# Fitting a Helical Minibinder to an Acidic Surface

A surface crowded with carboxylates poses a chemical problem: a binder must find nonpolar groups to pack against while compensating any charges it removes from water. The site studied here, on a MmcQ/YjbR family DNA-binding protein from Pseudonocardia, set a small alanine and leucine patch beside several glutamates and aspartates.

Target sequence: MAVIEDVRPLGAGLERSYQVYVRGRLKFRVKQIVYVAFSLDESVMGFAFPKEERAALVASEPHKFQMPSASDMRFNWVHADLAALDPTEARELVVDAWRMVVPKKLCRAYNLTHPNGPG

Starting 70-residue minibinder: SDEEEYRIIMLAFRILQIKYDRVQRLLANPGISEEERAAAEAREQETLASLESARQMLSDFLARYRRRHG

Co-folded model of the target and the binder:
Amino acid sequence: MAVIEDVRPLGAGLERSYQVYVRGRLKFRVKQIVYVAFSLDESVMGFAFPKEERAALVASEPHKFQMPSASDMRFNWVHADLAALDPTEARELVVDAWRMVVPKKLCRAYNLTHPNGPG
Amino acid sequence: SDEEEYRIIMLAFRILQIKYDRVQRLLANPGISEEERAAAEAREQETLASLESARQMLSDFLARYRRRHG
């Protein structure tokens, strides 16, 4: 069972990443791109994920993942229920989302220093 | 469509295979703690169950497809 505290440190710790609150909701950004955002009650994590693959993600584990709202369907975005994830899985999803918004050079540097992922 | 449904099922397999490969690399690392190993083993079993569910989706899809084209 994951909670927001399992992933919160990554929002400031990943290269070029920072945290902001918008109307009480925590978001992780690189430059102006939001790649992770949480619901107000912190139970749902929205994260960057290829829109061509998100139906397959939901189908693979429908108890964990949900399609985004109708207004967000045009973006590379999908939802996870944090309580259905383990903490390692939640951290991997955050790092994968971050990889979508940084240059490949930073992804390779991260992989070299984290051969077993974010922990 | 049948094509879209098949594509979704096959992509779900690919996503789950990537997840399985990640957990296998973790389990292959002798440096992880007992707690980390136990968590990785639980995640391995969950991923294998998800792969079996995906296999069942494919089997059901093929049975429906054959009935429509038999």
């Amino acid at each position: 069972m994951a909670v927001i505290e399992d992933v919160r440190p990554l929002g400031a710790g990943l290269e070029r990443s920072y945290q902001v609150y918008v109307r009480g909701r925590l978001k992780f950004r690189v430059k102006q791109i939001v790649y992770v955002a949480f619901s107000l009650d912190e139970s749902v994590m929205g994260f960057a994920f290829p829109k061509e693959e998100r139906a397959a993600l939901v189908a693979s584990e429908p108890h964990k993942f949900q399609m985004p709202s109708a207004s967000d369907m045009r973006f590379n975005w999908v939802h996870a229920d944090l309580a259905a994830l383990d903490p390692t899985e939640a951290r991997e999803l955050v790092v994968d989302a971050w990889r979508m918004v940084v240059p490949k050079k930073l992804c390779r540097a991260y992989n070299l220093t984290h051969p077993n992922g974010p922990g | 469509s049948d094509e879209e449904e098949y594509r979704i099922i096959m992509l779900a397999f690919r996503i789950l295979q990537i997840k399985y490969d990640r957990v296998q690399r973790l389990l292959a690392n002798p440096g992880i703690s007992e707690e980390e190993r136990a968590a990785a083993e639980a995640r391995e079993q969950e991923t294998l169950a998800s792969l079996e569910s995906a296999r069942q989706m494919l089997s059901d899809f093929l049975a429906r497809y054959r009935r429509r084209h038999g």

All structures and binding outcomes below were predicted by computation, and none was measured. Each trial mutated the template, meaning the best binder so far, and mutations were carried forward only where stated.

## Trial 1

Arg7 to Lys and Leu11 to Ile altered the binder's first helix. Arg7 had hydrogen-bonded to the backbone of target Glu52, while Leu11 grazed target Glu52 and Ala56. When both mutations were introduced, predicted binding was greatly weakened. No reliable complex emerged, so contacts could not explain the loss.

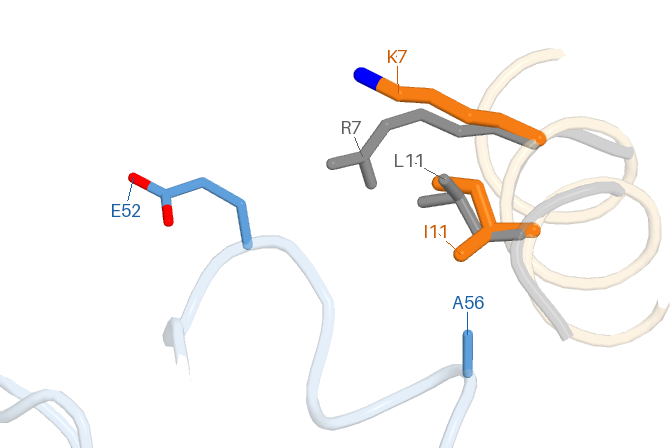
Arg7 to Lys and Leu11 to Ile near target Glu52 and Ala56, with old side chains gray, new ones orange and target residues blue. Throughout, dashed lines are the polar contacts of just the one model drawn; the discussion ignores those that don't recur across predictions.

## Trial 2

Ile15 to Phe was paired with Glu46 to Met, in the second helix. Ile15 had rested against target Ala56 and Leu57; Glu46 had formed a salt bridge with target Lys64 amid several carboxylates. With both in place, the modelled binder plausibly bound about as well as before.

Phe15 additionally reached target Phe49 and Glu53, while Met46 only brushed target His63. Binder Arg43 gained a salt bridge to target Asp86, but binder Arg22 lost its bridge to target Asp96. Gains and losses may have cancelled, and the template was retained.

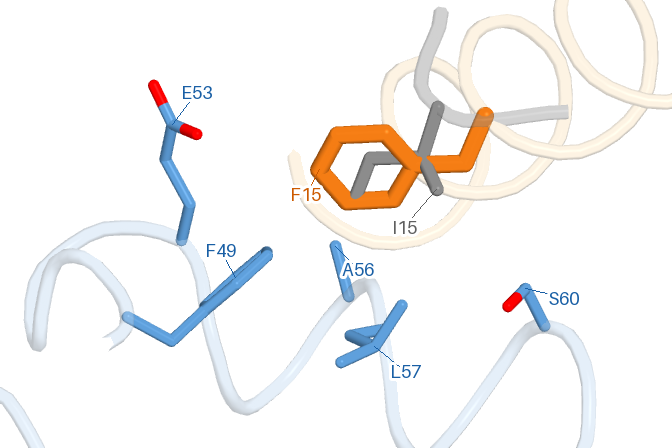
Ile15 to Phe among target Phe49, Glu53, Ala56 and Leu57.

## Trial 3

Leu11 to Phe and Ala12 to Arg enlarged neighboring first-helix residues. Leu11 had made only glancing contact, whereas Ala12 sat against target Ala56 and Ser60. The prediction was strongly unfavorable. The variant could not be placed confidently; added bulk or charge may have interfered, but neither mutation was isolated.

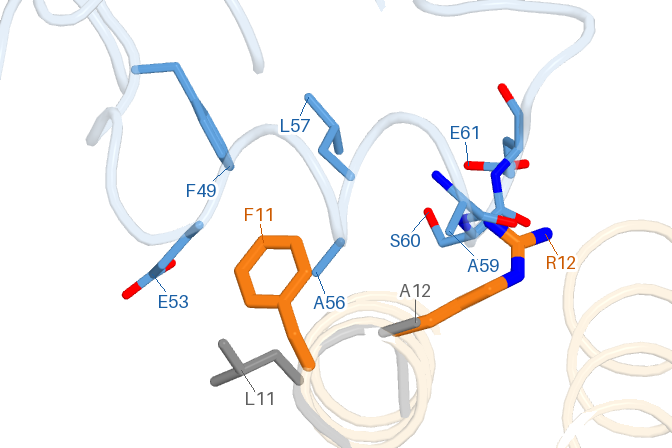
Leu11 to Phe and Ala12 to Arg, overlaid on the template's pose near target Glu53, Ala56 and Ser60.

## Trial 4

Asn29 to Ser, in the connecting loop, accompanied Met57 to Lys in the second helix. Asn29 had hydrogen-bonded to target Asn116, and Met57 had skimmed target Ala59. The computed outcome for target engagement was a large loss. No dependable binding geometry remained. Serine's shorter reach or lysine's charge could have contributed.

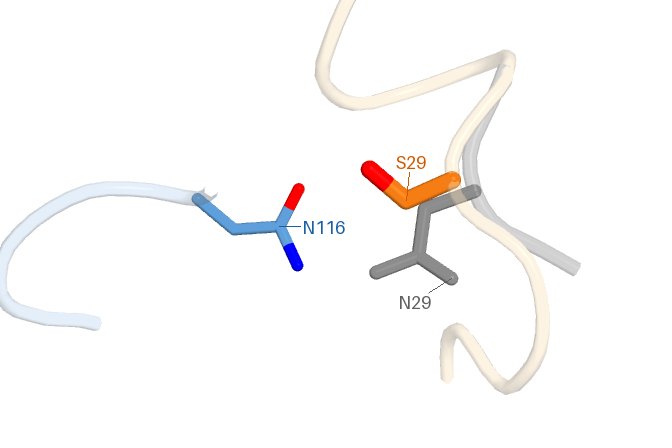
Asn29 to Ser, overlaid on the template's pose beside target Asn116.

## Trial 5

Leu26 to Val shortened a first-helix residue touching target Asn116, and Glu46 to Trp replaced the partner of target Lys64. The variant's predicted affinity decreased sharply, and its placement was uncertain. Since Trial 2 had tolerated replacing Glu46, losing that salt bridge seemed an incomplete explanation.

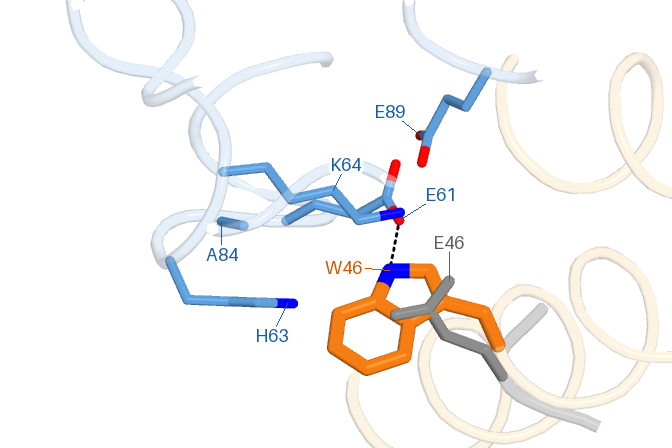
Glu46 to Trp near target Glu61, His63, Lys64 and Glu89.

## Trial 6

Leu11 to His and Leu16 to Gln made the first helix more polar. Leu11 had lain at the interface's edge, and Leu16 against target Ser60 and Glu61. When these entered the template, modelled binding was much weaker. No convincing complex formed, perhaps because polar groups cost more to bury.

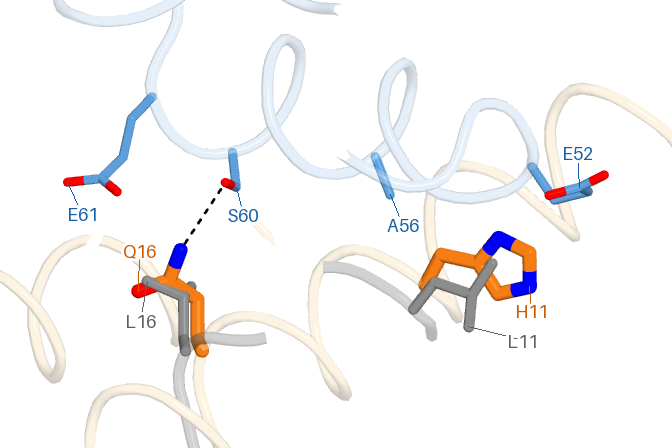
Leu11 to His and Leu16 to Gln near target Glu52, Ala56, Ser60 and Glu61.

## Trial 7

Lys19 to Ile was combined with Ser50 to Pro. From the first helix, Lys19 had bridged target Glu61 and Glu89; from the second, Ser50 had grazed target Ser60 and Glu61. With both in place, the binder plausibly bound far worse in the prediction, which left its position unresolved. Isoleucine cannot form salt bridges and proline disrupts helices, so either could have been responsible.

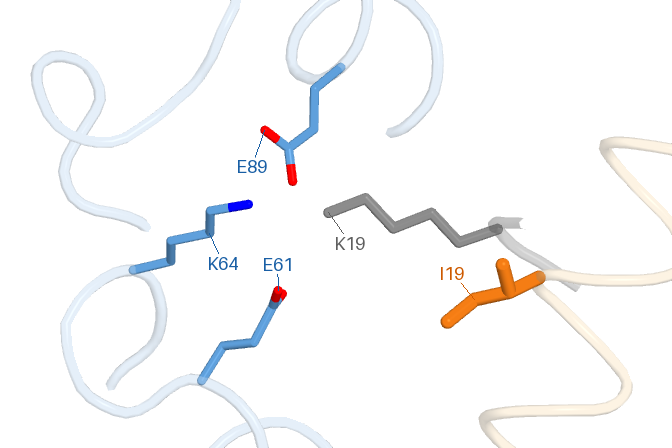
Lys19 to Ile beside target Glu61, Lys64 and Glu89.

## Trial 8

Leu11 to Trp and Met57 to Tyr replaced residues that had lightly touched the target, the former at Glu52 and Ala56, the latter at Ala59. The pair was predicted to be unfavorable. Trp11 packed against target Glu53 and Ala56, but Tyr57 found no lasting partner and binder Arg7 lost its backbone hydrogen bond. The added packing apparently did not compensate.

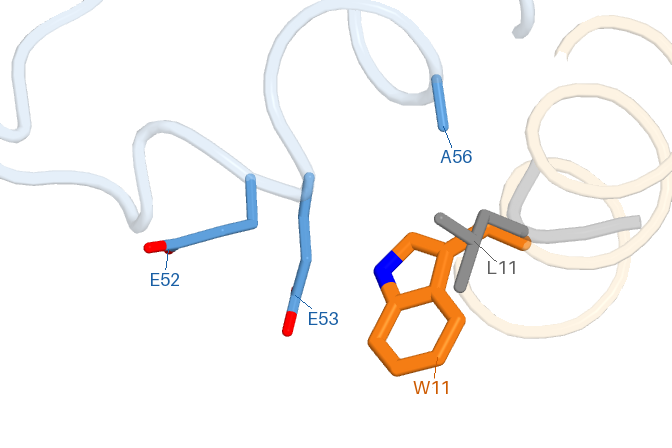
Leu11 to Trp beside target Glu52, Glu53 and Ala56.

## Trial 9

Ala12 to Met alone extended the side chain facing target Ala56 and Ser60. The outcome for predicted engagement was a severe loss. No trustworthy complex was available to show why this template did not accommodate methionine.

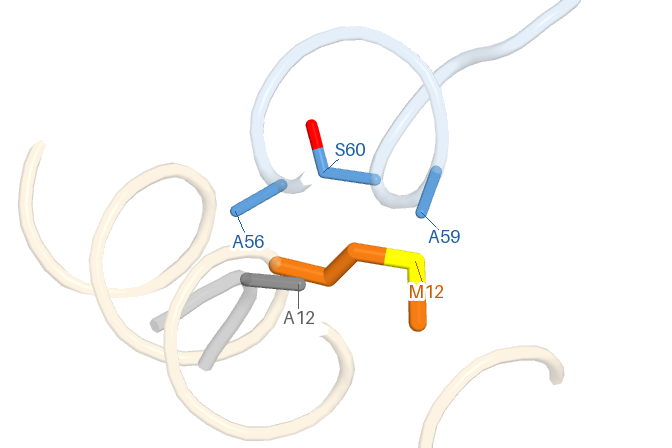
Ala12 to Met, overlaid on the template's pose near target Ala56, Ala59 and Ser60.

## Trial 10

Ala12 to Met, facing target Ala56 and Ser60, was joined by Glu46 to Asp, which shortened the partner of target Lys64. Computed affinity again fell steeply, with no well-defined complex. Aspartate did not rescue methionine, and its own effect remained unknown.

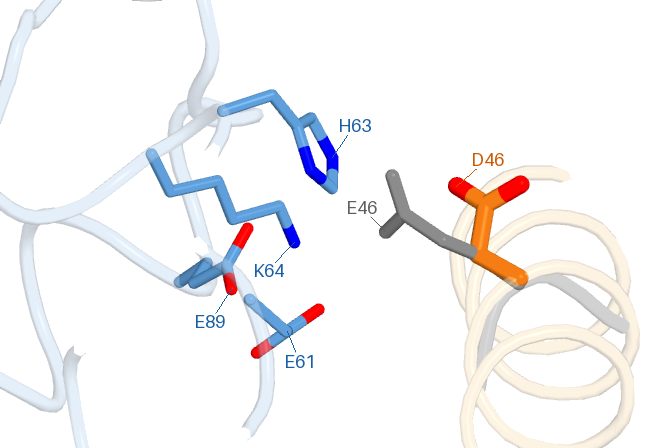
Glu46 to Asp, overlaid on the template's pose near target Glu61, His63 and Lys64.

## Trial 11

Arg22 to Leu replaced a first-helix residue that had paired with target Asp96 while lying near the like charge of target Arg99. When it was introduced, predicted binding was greatly weakened. The binder had no assured placement, suggesting that the salt bridge had outweighed the nearby repulsion.

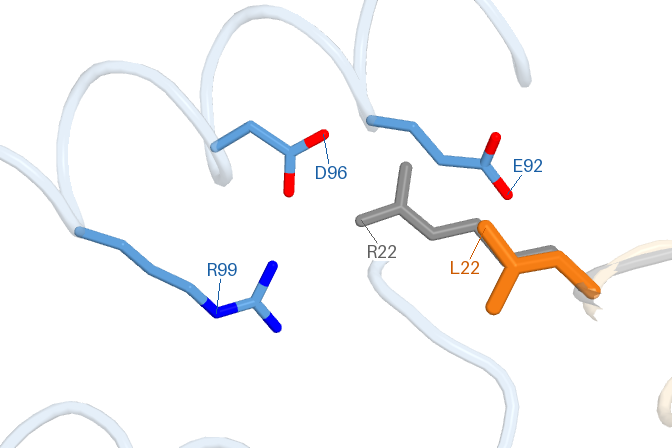
Arg22 to Leu, overlaid on the template's pose near target Glu92, Asp96 and Arg99.

## Trial 12

Ser50 to Ala removed the hydroxyl from a residue just brushing target Ser60 and Glu61. With alanine in place, the modelled binder plausibly bound much worse. Ala50 still grazed target Ser60, while distant binder Arg7 lost its hydrogen bond. A small polar group may suit this position, although the contacts did not explain so large an effect.

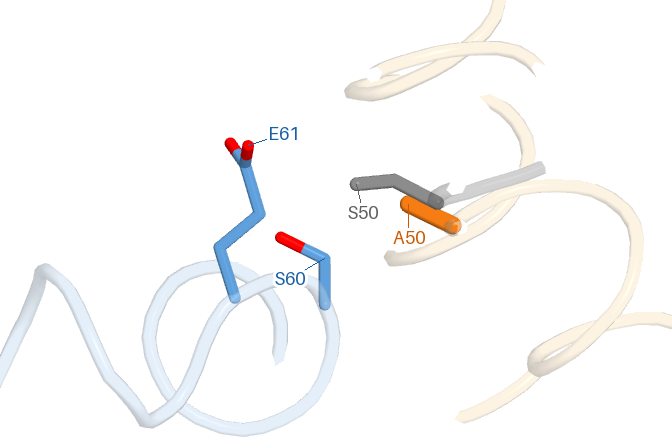
Ser50 to Ala beside target Ser60 and Glu61.

## Trial 13

Arg7 to Asn and Arg14 to Met removed positive charges from the first helix. Arg7 had bonded to the backbone of target Glu52, while Arg14 had no persistent target partner. The prediction was favorable, and the variant became the template.

Neither new residue contacted the target steadily. Elsewhere, binder Arg43 gained a salt bridge to target Asp86 and packing against target Thr88, and binder Ala12 lost contact with target Ala56. The binder may have settled differently, but neither mutation could be credited separately.

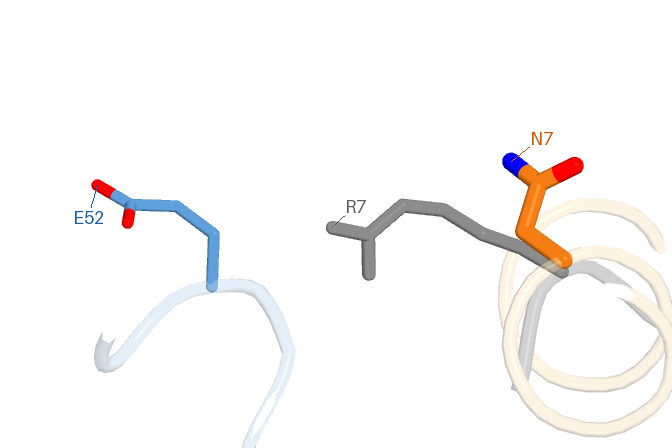
Arg7 to Asn near target Glu52.

## Trial 14

Leu16 to Phe was paired with Arg43 to Glu. Leu16 had faced target Ser60, and Arg43 had reached from the second helix to bridge target Asp86 and Glu92. The expected outcome for engagement was a large loss, and no credible complex was obtained. Charge reversal among carboxylates was a likely cause, although phenylalanine's bulk could not be excluded.

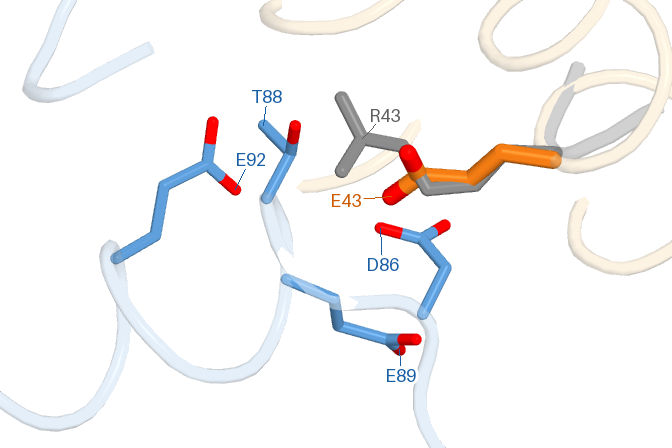
Arg43 to Glu, overlaid on the template's pose near target Asp86, Thr88, Glu89 and Glu92.

## Trial 15

Asn29 to Met changed the loop residue, which now only skimmed target Asn116. Predicted affinity was essentially maintained, and the template stood. Met29 packed against target Asn116, binder Ala12 regained target Ala56, and binder Arg43 traded packing on target Thr88 for Glu89. These adjustments apparently offered little net benefit.

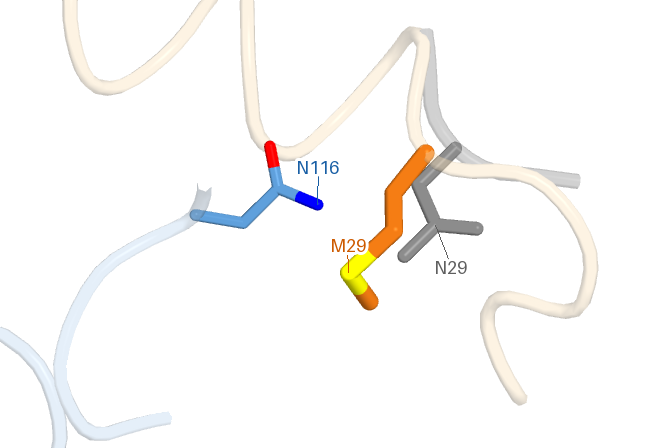
Asn29 to Met beside target Asn116.

## Trial 16

Ala12 to Met was made in the template carrying Asn7 and Met14, where Ala12 packed only against target Ser60. When it was introduced here, predicted binding improved, and the mutation was kept.

Met12 spread across target Ala56, Ala59 and Ser60. Binder Leu11 gained packing against target Glu53 and binder Glu46 hydrogen-bonded to target His63, although binder Ile8 left target Ala55. Given the loss in Trial 9, the changes at positions 7 and 14 had probably allowed an orientation that accommodated the longer side chain.

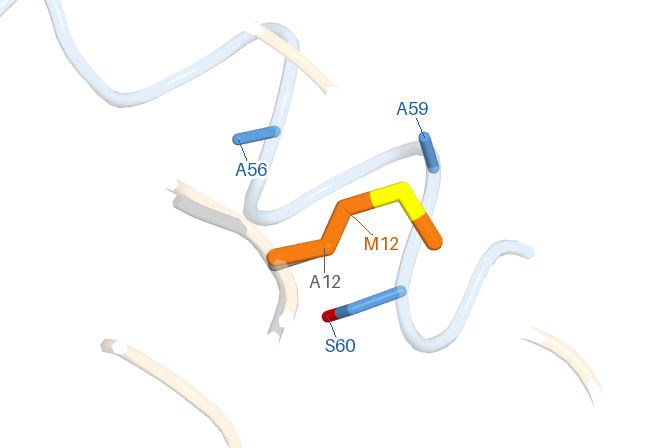
Ala12 to Met beside target Ala56, Ala59 and Ser60.

## What the target asked of a binder

The best design carried Arg7 to Asn, Ala12 to Met and Arg14 to Met, and was predicted to bind far better than the start, with a confidently modelled interface.

Final sequence: SDEEEYNIIMLMFMILQIKYDRVQRLLANPGISEEERAAAEAREQETLASLESARQMLSDFLARYRRRHG

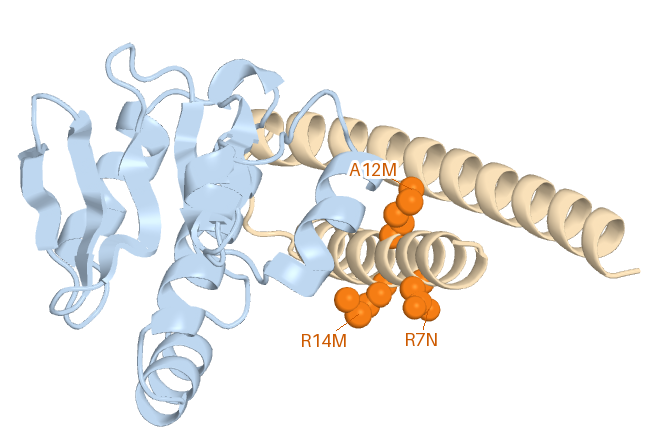
The final complex, with the target pale blue, the binder pale orange and side chains differing from the start as orange spheres.

The predictions favored nonpolar side chains at binder positions 8, 11, 12, 15 and 16, covering the target helix from Glu53 to Ser60. Methionine at 12 helped only alongside Asn7 and Met14. Complementary charges completed the interface: binder Lys19 met target Glu61 and Glu89, binder Arg22 met target Asp96, binder Arg43 met target Asp86 and Glu92, and binder Glu46 met target Lys64.

Single mutations argued for keeping binder Arg22 and Ser50. Paired mutations cautioned, less conclusively, against removing the positive charges at 19 and 43, placing aromatic rings at 11, or replacing Leu16. Extra packing did not reliably improve the predictions, and a mutation's value could depend on the template that received it.